User: The target is a VOC domain-containing protein from Actinomycetes, possibly just one domain of it. The site is a helix and the surface around it, and the binder is an antibody Fv.

Target sequence: MIGQLHSVVIDAPDAYALATFYADLLGMEVSKGSPGDDWVVVTGQGYRLAFQQAPDLRPPDWPDRERPQQFHLDVRVADIGEAEPKALALGARKLPGGGGDFRVYADPVGHPFCLVWDAA

Starting Fv: VH: QVQLVQSGAEVKKPGASVKVSCKAFGYTFTDYTIHWVRQAPGQGLEWVGWIVPSVDFKRYAQKFQGRVTMTRDTSISTAYMELSRLRSDDTAVYYCARSPIESFHILDSWGQGTMVTVSS VL: DIQMTQSPSSVSASVGDRVTIACQASQYINYYLNWYQQRPGKAPQLLIYATDNLESGVPSRFSGSGSGTDFTLTINSLQPEDFATYYCQQQVTANLTFGGGTKLEIK

Computed backbone of the complex, before any changes:
Amino acid sequence: MIGQLHSVVIDAPDAYALATFYADLLGMEVSKGSPGDDWVVVTGQGYRLAFQQAPDLRPPDWPDRERPQQFHLDVRVADIGEAEPKALALGARKLPGGGGDFRVYADPVGHPFCLVWDAA
Amino acid sequence: QVQLVQSGAEVKKPGASVKVSCKAFGYTFTDYTIHWVRQAPGQGLEWVGWIVPSVDFKRYAQKFQGRVTMTRDTSISTAYMELSRLRSDDTAVYYCARSPIESFHILDSWGQGTMVTVSS
Amino acid sequence: DIQMTQSPSSVSASVGDRVTIACQASQYINYYLNWYQQRPGKAPQLLIYATDNLESGVPSRFSGSGSGTDFTLTINSLQPEDFATYYCQQQVTANLTFGGGTKLEIK
Repeated sequence: MIGQLHSVVIDAPDAYALATFYADLLGMEVSKGSPGDDWVVVTGQGYRLAFQQAPDLRPPDWPDRERPQQFHLDVRVADIGEAEPKALALGARKLPGGGGDFRVYADPVGHPFCLVWDAA
Repeated sequence: QVQLVQSGAEVKKPGASVKVSCKAFGYTFTDYTIHWVRQAPGQGLEWVGWIVPSVDFKRYAQKFQGRVTMTRDTSISTAYMELSRLRSDDTAVYYCARSPIESFHILDSWGQGTMVTVSS
Repeated sequence: DIQMTQSPSSVSASVGDRVTIACQASQYINYYLNWYQQRPGKAPQLLIYATDNLESGVPSRFSGSGSGTDFTLTINSLQPEDFATYYCQQQVTANLTFGGGTKLEIK
């Protein structure tokens, strides 16, 4: 073992704005950073997410392949019928794809992520 | 035809509470977020908060935290906004407006407004 | 919250004029900006959504443009019914914010 996972870092044109989206989505807290900062940290549940300012970010083309995603988050939910309206109200947008136990969304800056649940 | 019909004008004394209703017609109430927006005489628009009726999920502007409560009754397609500890600068027209859950924060239909006057 | 600054706060113009109204966000909002029209004594009405999409029933003399932080509403060939107050609104964050409004008056 060389090291431990410290955080996942996500690019955003506005680091604070995207950080608040994920803090609300995940029930976590902005633990470092303020509006306008180029580095914002969200912590909770034993996880650490960081948000790095990227003014020139070009979001992935889901599901197209000209700008494919490289990574995405899977967000486990207990009840998709309860979770989806809340995620959309926070600023997520529904994307094509999905299956019997997951659905695909864009965050406010266009990064794909999934809501996932346990199916029978 | 889509219509949001609000309760009638209210005159209140400082320190009282007011509850404004917003009844929806001509669409599926639970497919839309309901926003509340107020306008003091001669002033601009001020967002108060929103509620997602399908899941009773809500967000209030910081200025109104602790004084506003938004509720709904999906069986009669009605949203409510209650503002407590009223003061003279709460005198305004209070509008409800809807936004499709899948079309983030686009206020595509508005109620007629409810005048709330706070005077001693 | 994202601050929305509209300019000018008021404009005097004549029927047939071309008018431009500016809206500036304090932070990057991509193209997530809506415009509303409020005629005197009436509720606001959606005019343009997502920068440049006209709502159904809105005349083609209205157009929107911009991206990032700087946005413009343009009215070509003003009509008597266009004398109203116009508001921009960002749709990026869960908390909505409106511009201060631009009142368009008859010269």

How do the two meet?

Reply: Structures and outcomes here are all computed: each effect is judged by how a structure prediction rates the interface, with nothing measured in a lab. Numbering runs sequentially along each chain, not by an antibody scheme.

The heavy chain covers the target's helical stretch from Gly81 to Leu90, using Trp50, Val55 and Phe57 of CDR-H2 and Ile101 and Phe104 of CDR-H3. Heavy-chain Arg59 forms a salt bridge with target Asp24. Light-chain Gln27, Tyr28, Tyr32 and Ala94 meet target Asp14, Pro13, Arg93 and Leu90, respectively. Each step is compared with the parent, meaning the best design so far.

User: What happens with heavy-chain F57L plus light-chain Y28W?

Reply: Predicted binding is much weaker. In the parent, heavy-chain Phe57 lies against target Lys86 and Leu90, and light-chain Tyr28 against target Pro13. The variant cannot be placed reliably on the target, so its contacts are unknown, and either change could be responsible.

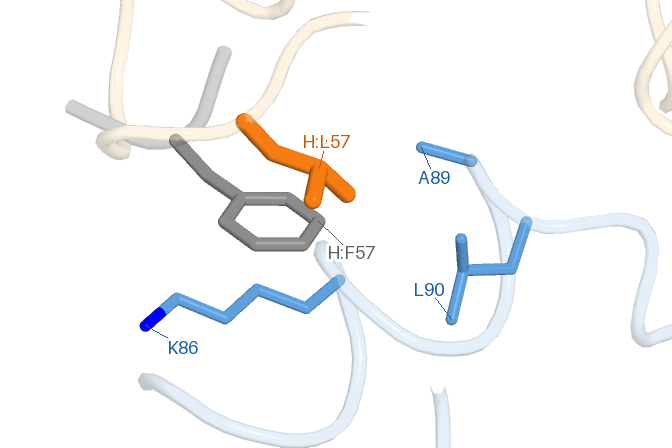
Heavy-chain F57L near target Lys86, Ala89 and Leu90, with the old side chain gray, the new one orange and target residues blue. The close-ups each come from a single predicted structure, whose polar contacts are dashed; only those that persist from model to model count as bonds in the text.

User: What about heavy-chain S54R/V55L, in CDR-H2?

Reply: The pair is predicted to impair binding. Ser54 only grazes target Pro85, whereas Arg54 hydrogen-bonds to the backbone of target Gly81. Leu55 keeps valine's contacts with target Glu82 and Lys86 and adds Pro85. Elsewhere, light-chain Tyr28 and Val92 gain packing against target Pro59 and Pro108, while heavy-chain Phe104 loses target Leu90. The larger side chains may shift how the Fv sits, so added contacts need not mean a better fit.

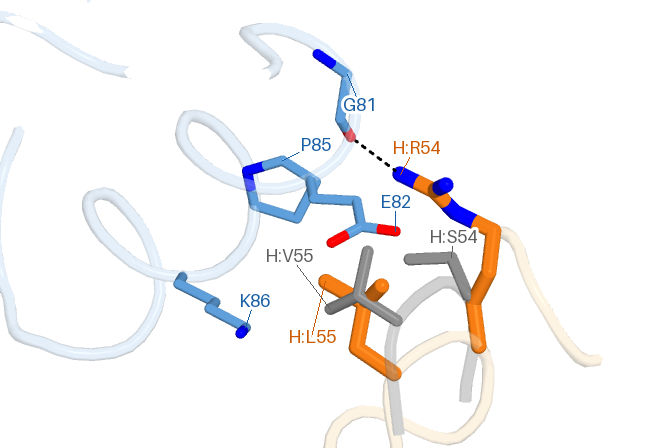
Heavy-chain S54R/V55L beside target Gly81, Glu82, Pro85 and Lys86.

User: And heavy-chain F57E alone?

Reply: It is predicted to impair binding severely. No dependable bound arrangement emerges. Glutamate probably makes a poor substitute because it brings a charge to where the ring covers target Leu90 and the hydrocarbon stem of Lys86. The lysine's positive charge does not appear to compensate.

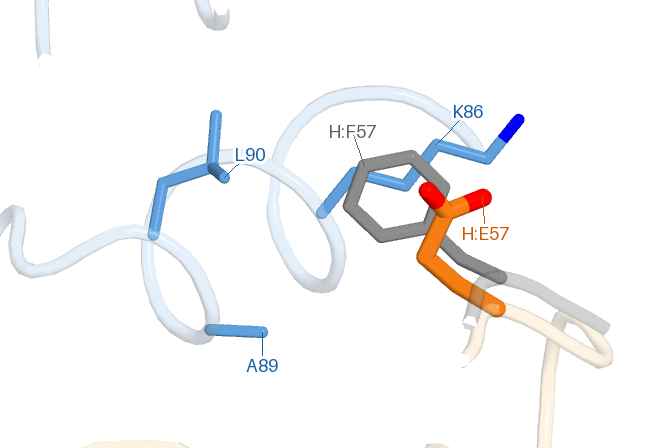
Heavy-chain F57E with target Lys86, Ala89 and Leu90.

User: How does heavy-chain F57N fare?

Reply: Predicted binding is again far weaker, and the docking is uncertain. Asparagine is neutral, so charge cannot be the whole problem at this position. A short polar side chain likely cannot replace the broad surface that phenylalanine offers target Lys86 and Leu90.

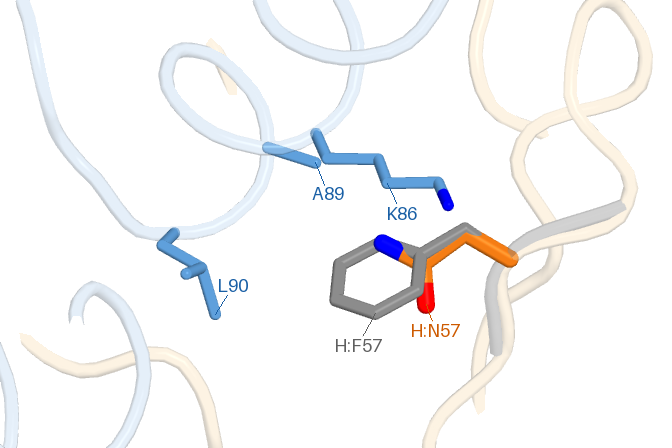
Heavy-chain F57N, laid onto the parent's pose, with target Lys86, Ala89 and Leu90.

User: What does heavy-chain V52W/V55S do?

Reply: This CDR-H2 pair greatly weakens predicted binding. In the parent, Val52 brushes target Pro85 and Ala89, while Val55 rests on target Glu82 and Lys86. The variant yields no trustworthy contacts. Tryptophan may crowd the helix, and serine may give up useful nonpolar packing, but this step does not separate the two.

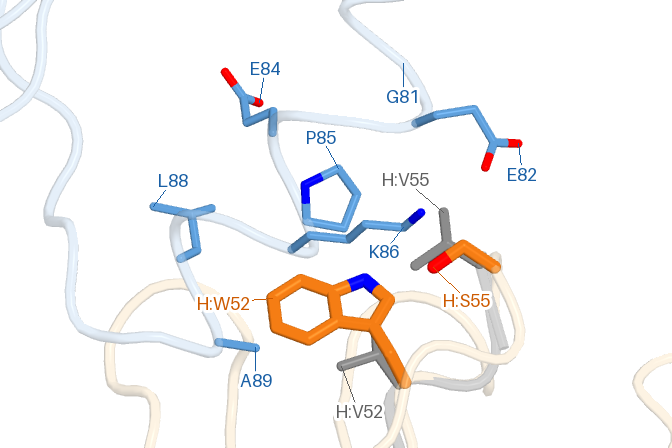
Heavy-chain V52W/V55S, superimposed on the parent's pose, near target Glu82, Pro85, Lys86 and Ala89.

User: And light-chain V92T, in CDR-L3?

Reply: Predicted binding is essentially unchanged, and the parent stays. Valine and threonine are similar in shape, and both only skim target Pro108, so there is probably little to gain or lose.

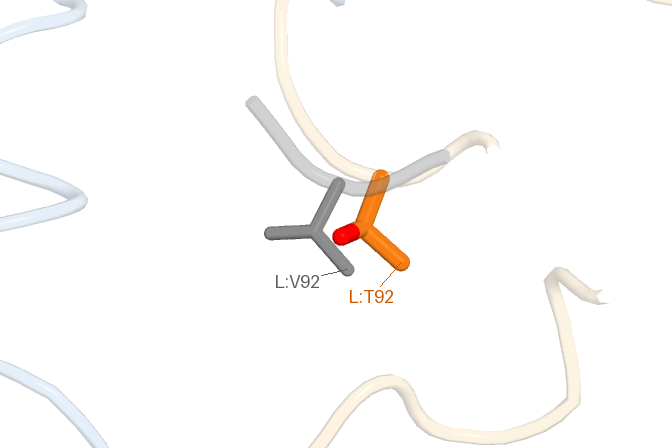
Light-chain V92T, with no target residue close enough to be drawn.

User: What comes of heavy-chain W50Y with light-chain A94G?

Reply: Together they are predicted to impair binding greatly. The parent's Trp50 and Ala94 press against neighboring target residues, Ala89 and Leu90. Both replacements are smaller and might leave that nonpolar patch poorly covered, and glycine can also loosen a loop. The variant has no reliable placement, and neither change can be singled out.

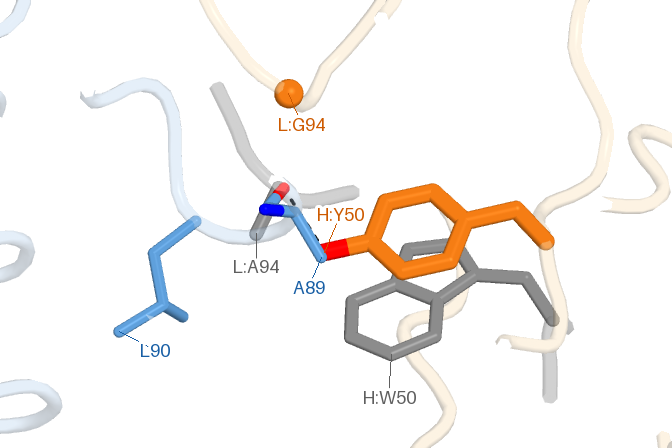
Heavy-chain W50Y and light-chain A94G beside target Ala89 and Leu90.

User: How about heavy-chain H105F, in CDR-H3?

Reply: Predicted binding is weaker. His105 makes only glancing contact with target Ala89, and the variant's position on the target is uncertain, so the contacts do not explain the loss. Histidine's smaller ring or its ability to hydrogen-bond may matter.

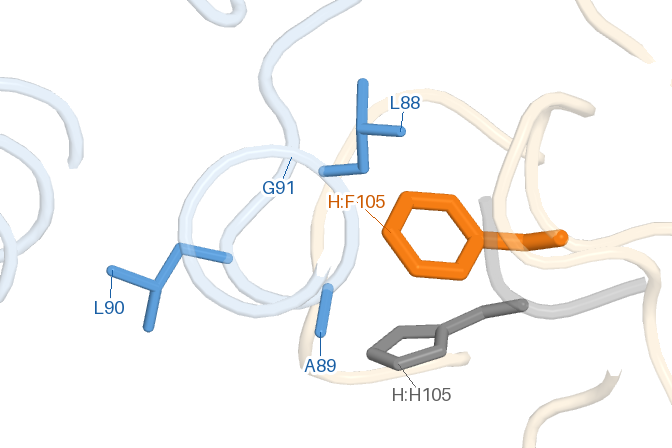
Heavy-chain H105F with target Leu88, Ala89, Leu90 and Gly91.

User: What is the effect of heavy-chain T33V, in CDR-H1?

Reply: Predicted binding stays about level, so the change is not kept. Neither side chain touches the target consistently. Elsewhere, light-chain Val92 settles against target Pro108, while heavy-chain Phe104 loses contact with target Leu90.

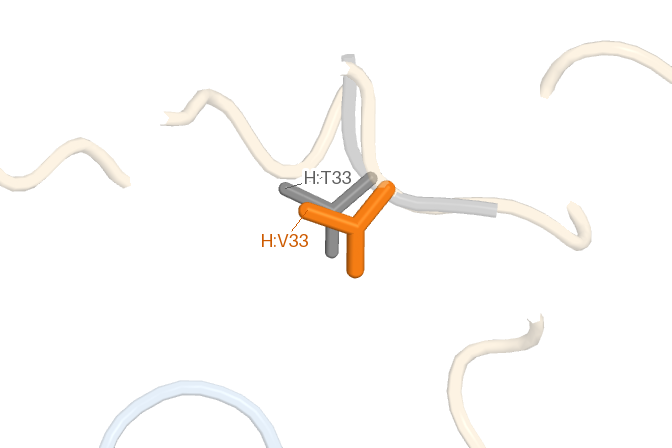
Heavy-chain T33V, with no target residue near enough to show.

User: And heavy-chain V55Q?

Reply: It is predicted to impair binding sharply. Valine fits against target Glu82 and Lys86, whereas the glutamine variant finds no convincing docked position. Although those target residues are charged, their side chains also present carbon surfaces. A compact nonpolar residue seems to suit them, which agrees with the paired changes involving leucine and serine.

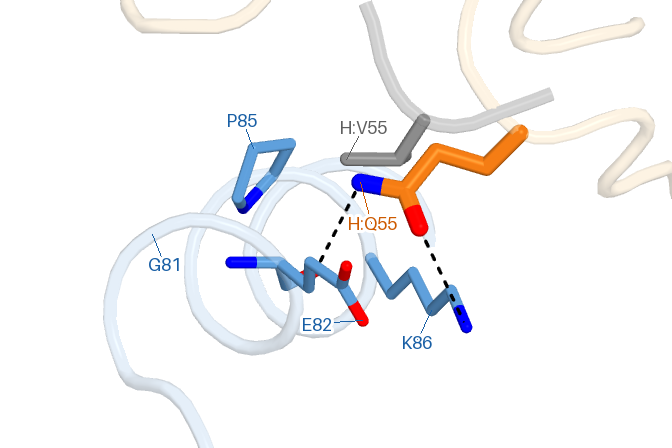
Heavy-chain V55Q near target Gly81, Glu82, Pro85 and Lys86.

User: What happens with heavy-chain F57M/F104W?

Reply: Predicted binding is far weaker. In the parent, Phe57 covers target Lys86 and Leu90, and Phe104 lies over target Ala89, Leu90 and Gly91. The new complex is too uncertain to read. Methionine lacks a flat ring, and tryptophan may be too bulky for the end of the helix. Either or both could account for the loss.

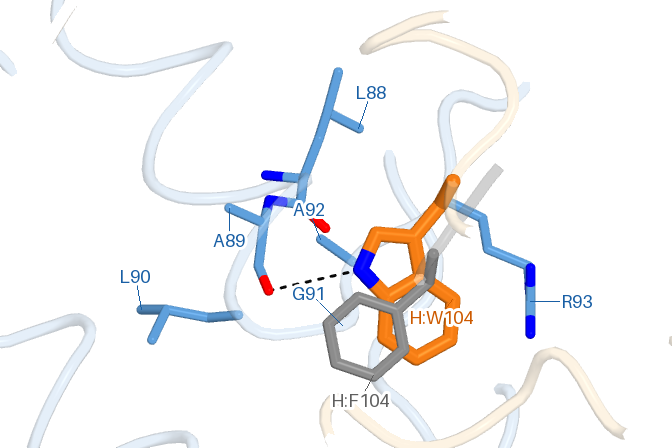
Heavy-chain F104W beside the target stretch from Leu88 to Arg93.

User: What about light-chain Q27R, in CDR-L1?

Reply: This change is predicted to improve binding. Gln27 already rests against target Asp14, and arginine keeps that contact while adding a salt bridge. Pairing a positive side chain with this acidic loop residue is the likely reason. The variant becomes the parent.

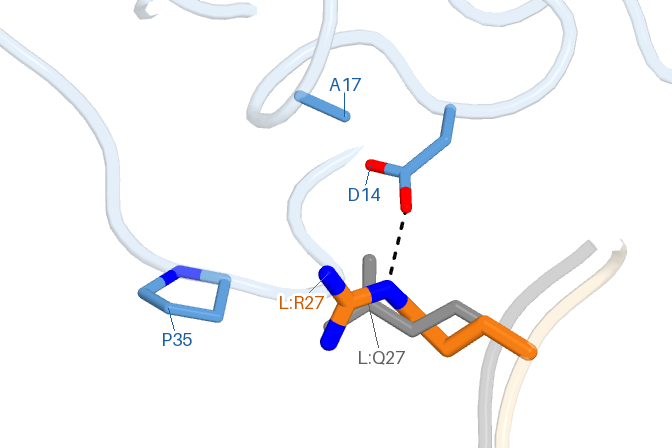
Light-chain Q27R with target Asp14, Ala17 and Pro35.

User: On that parent, how does heavy-chain F57Y fare?

Reply: Predicted binding is stronger, and the change is carried forward. Tyrosine lies against target Lys86 and Leu90 just as phenylalanine does. It keeps the aromatic ring that leucine, glutamate, asparagine and methionine lack, which suggests that the ring matters. The contacts do not explain its advantage over phenylalanine, since no hydrogen bond from its hydroxyl to the target appears.

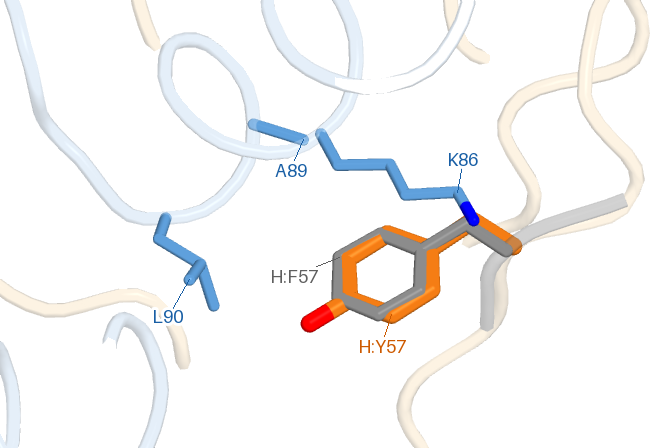
Heavy-chain F57Y beside target Lys86, Ala89 and Leu90.

User: And heavy-chain F104S with light-chain V92F?

Reply: The pair is predicted to improve binding, and both changes join the parent. Heavy-chain position 104 trades its packing over target Ala89, Leu90 and Gly91 for a hydrogen bond from serine to the backbone of target Leu88. Helix ends often expose carbonyls that a small donor can reach. Meanwhile, light-chain Phe92 lies against target Pro108 and Val109, a nonpolar patch that valine scarcely reaches. Either change could supply the gain, as neither is tried alone.

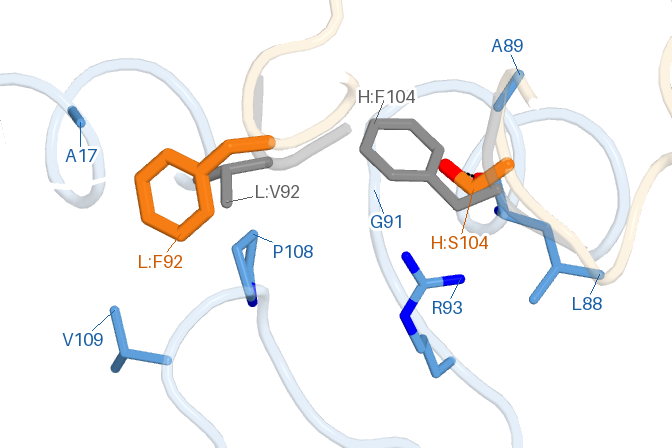
Heavy-chain F104S and light-chain V92F with target Leu88, Ala89, Gly91, Pro108 and Val109.

User: Which design is best overall?

Reply: The one with heavy-chain F57Y/F104S and light-chain Q27R/V92F. Its predicted binding is much stronger than that of the starting Fv, and its interface is modelled with confidence.

Its sequence is: VH: QVQLVQSGAEVKKPGASVKVSCKAFGYTFTDYTIHWVRQAPGQGLEWVGWIVPSVDYKRYAQKFQGRVTMTRDTSISTAYMELSRLRSDDTAVYYCARSPIESSHILDSWGQGTMVTVSS VL: DIQMTQSPSSVSASVGDRVTIACQASRYINYYLNWYQQRPGKAPQLLIYATDNLESGVPSRFSGSGSGTDFTLTINSLQPEDFATYYCQQQFTANLTFGGGTKLEIK

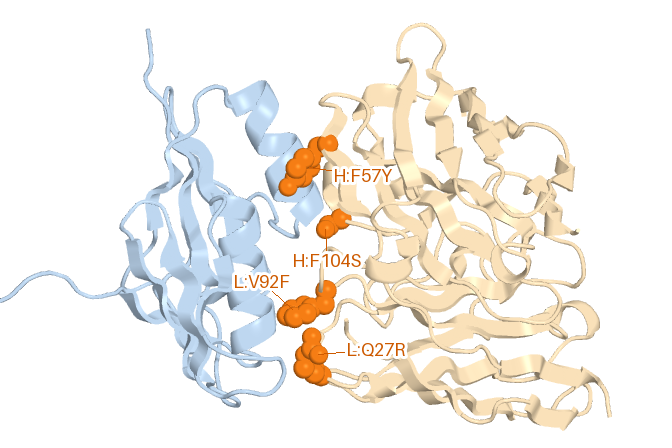
The whole final complex, with the target pale blue, the binder pale orange and side chains that differ from the start as orange spheres.

User: What does this target want from a binder?

Reply: The predictions favor snug packing along the target helix: an aromatic ring at heavy-chain 57, preferably tyrosine, against Lys86 and Leu90, and a compact valine at heavy-chain 55 against Glu82, Pro85 and Lys86. Heavy-chain Trp50 and Ile101 and light-chain Ala94 complete that cover. In the best design, heavy-chain Ser104 and His105 hydrogen-bond to the backbone of target Leu88 and Ala89.

Around the helix, they favor a positive charge at light-chain 27 facing target Asp14, alongside the existing pairing of heavy-chain Arg59 with target Asp24. Light-chain rings meet the target's loops: Tyr28 on Pro13, Tyr32 on Arg93, and Phe92 on Pro108 and Val109. Support for light-chain Phe92 and heavy-chain Ser104 comes only as a pair.

The predictions argue against glutamate or asparagine at heavy-chain 57, glutamine at 55 and phenylalanine at 105. More tentatively, because the evidence comes from combined changes, they disfavor extra bulk at heavy-chain 52, 54 and 104, and smaller residues at heavy-chain 50 and light-chain 94.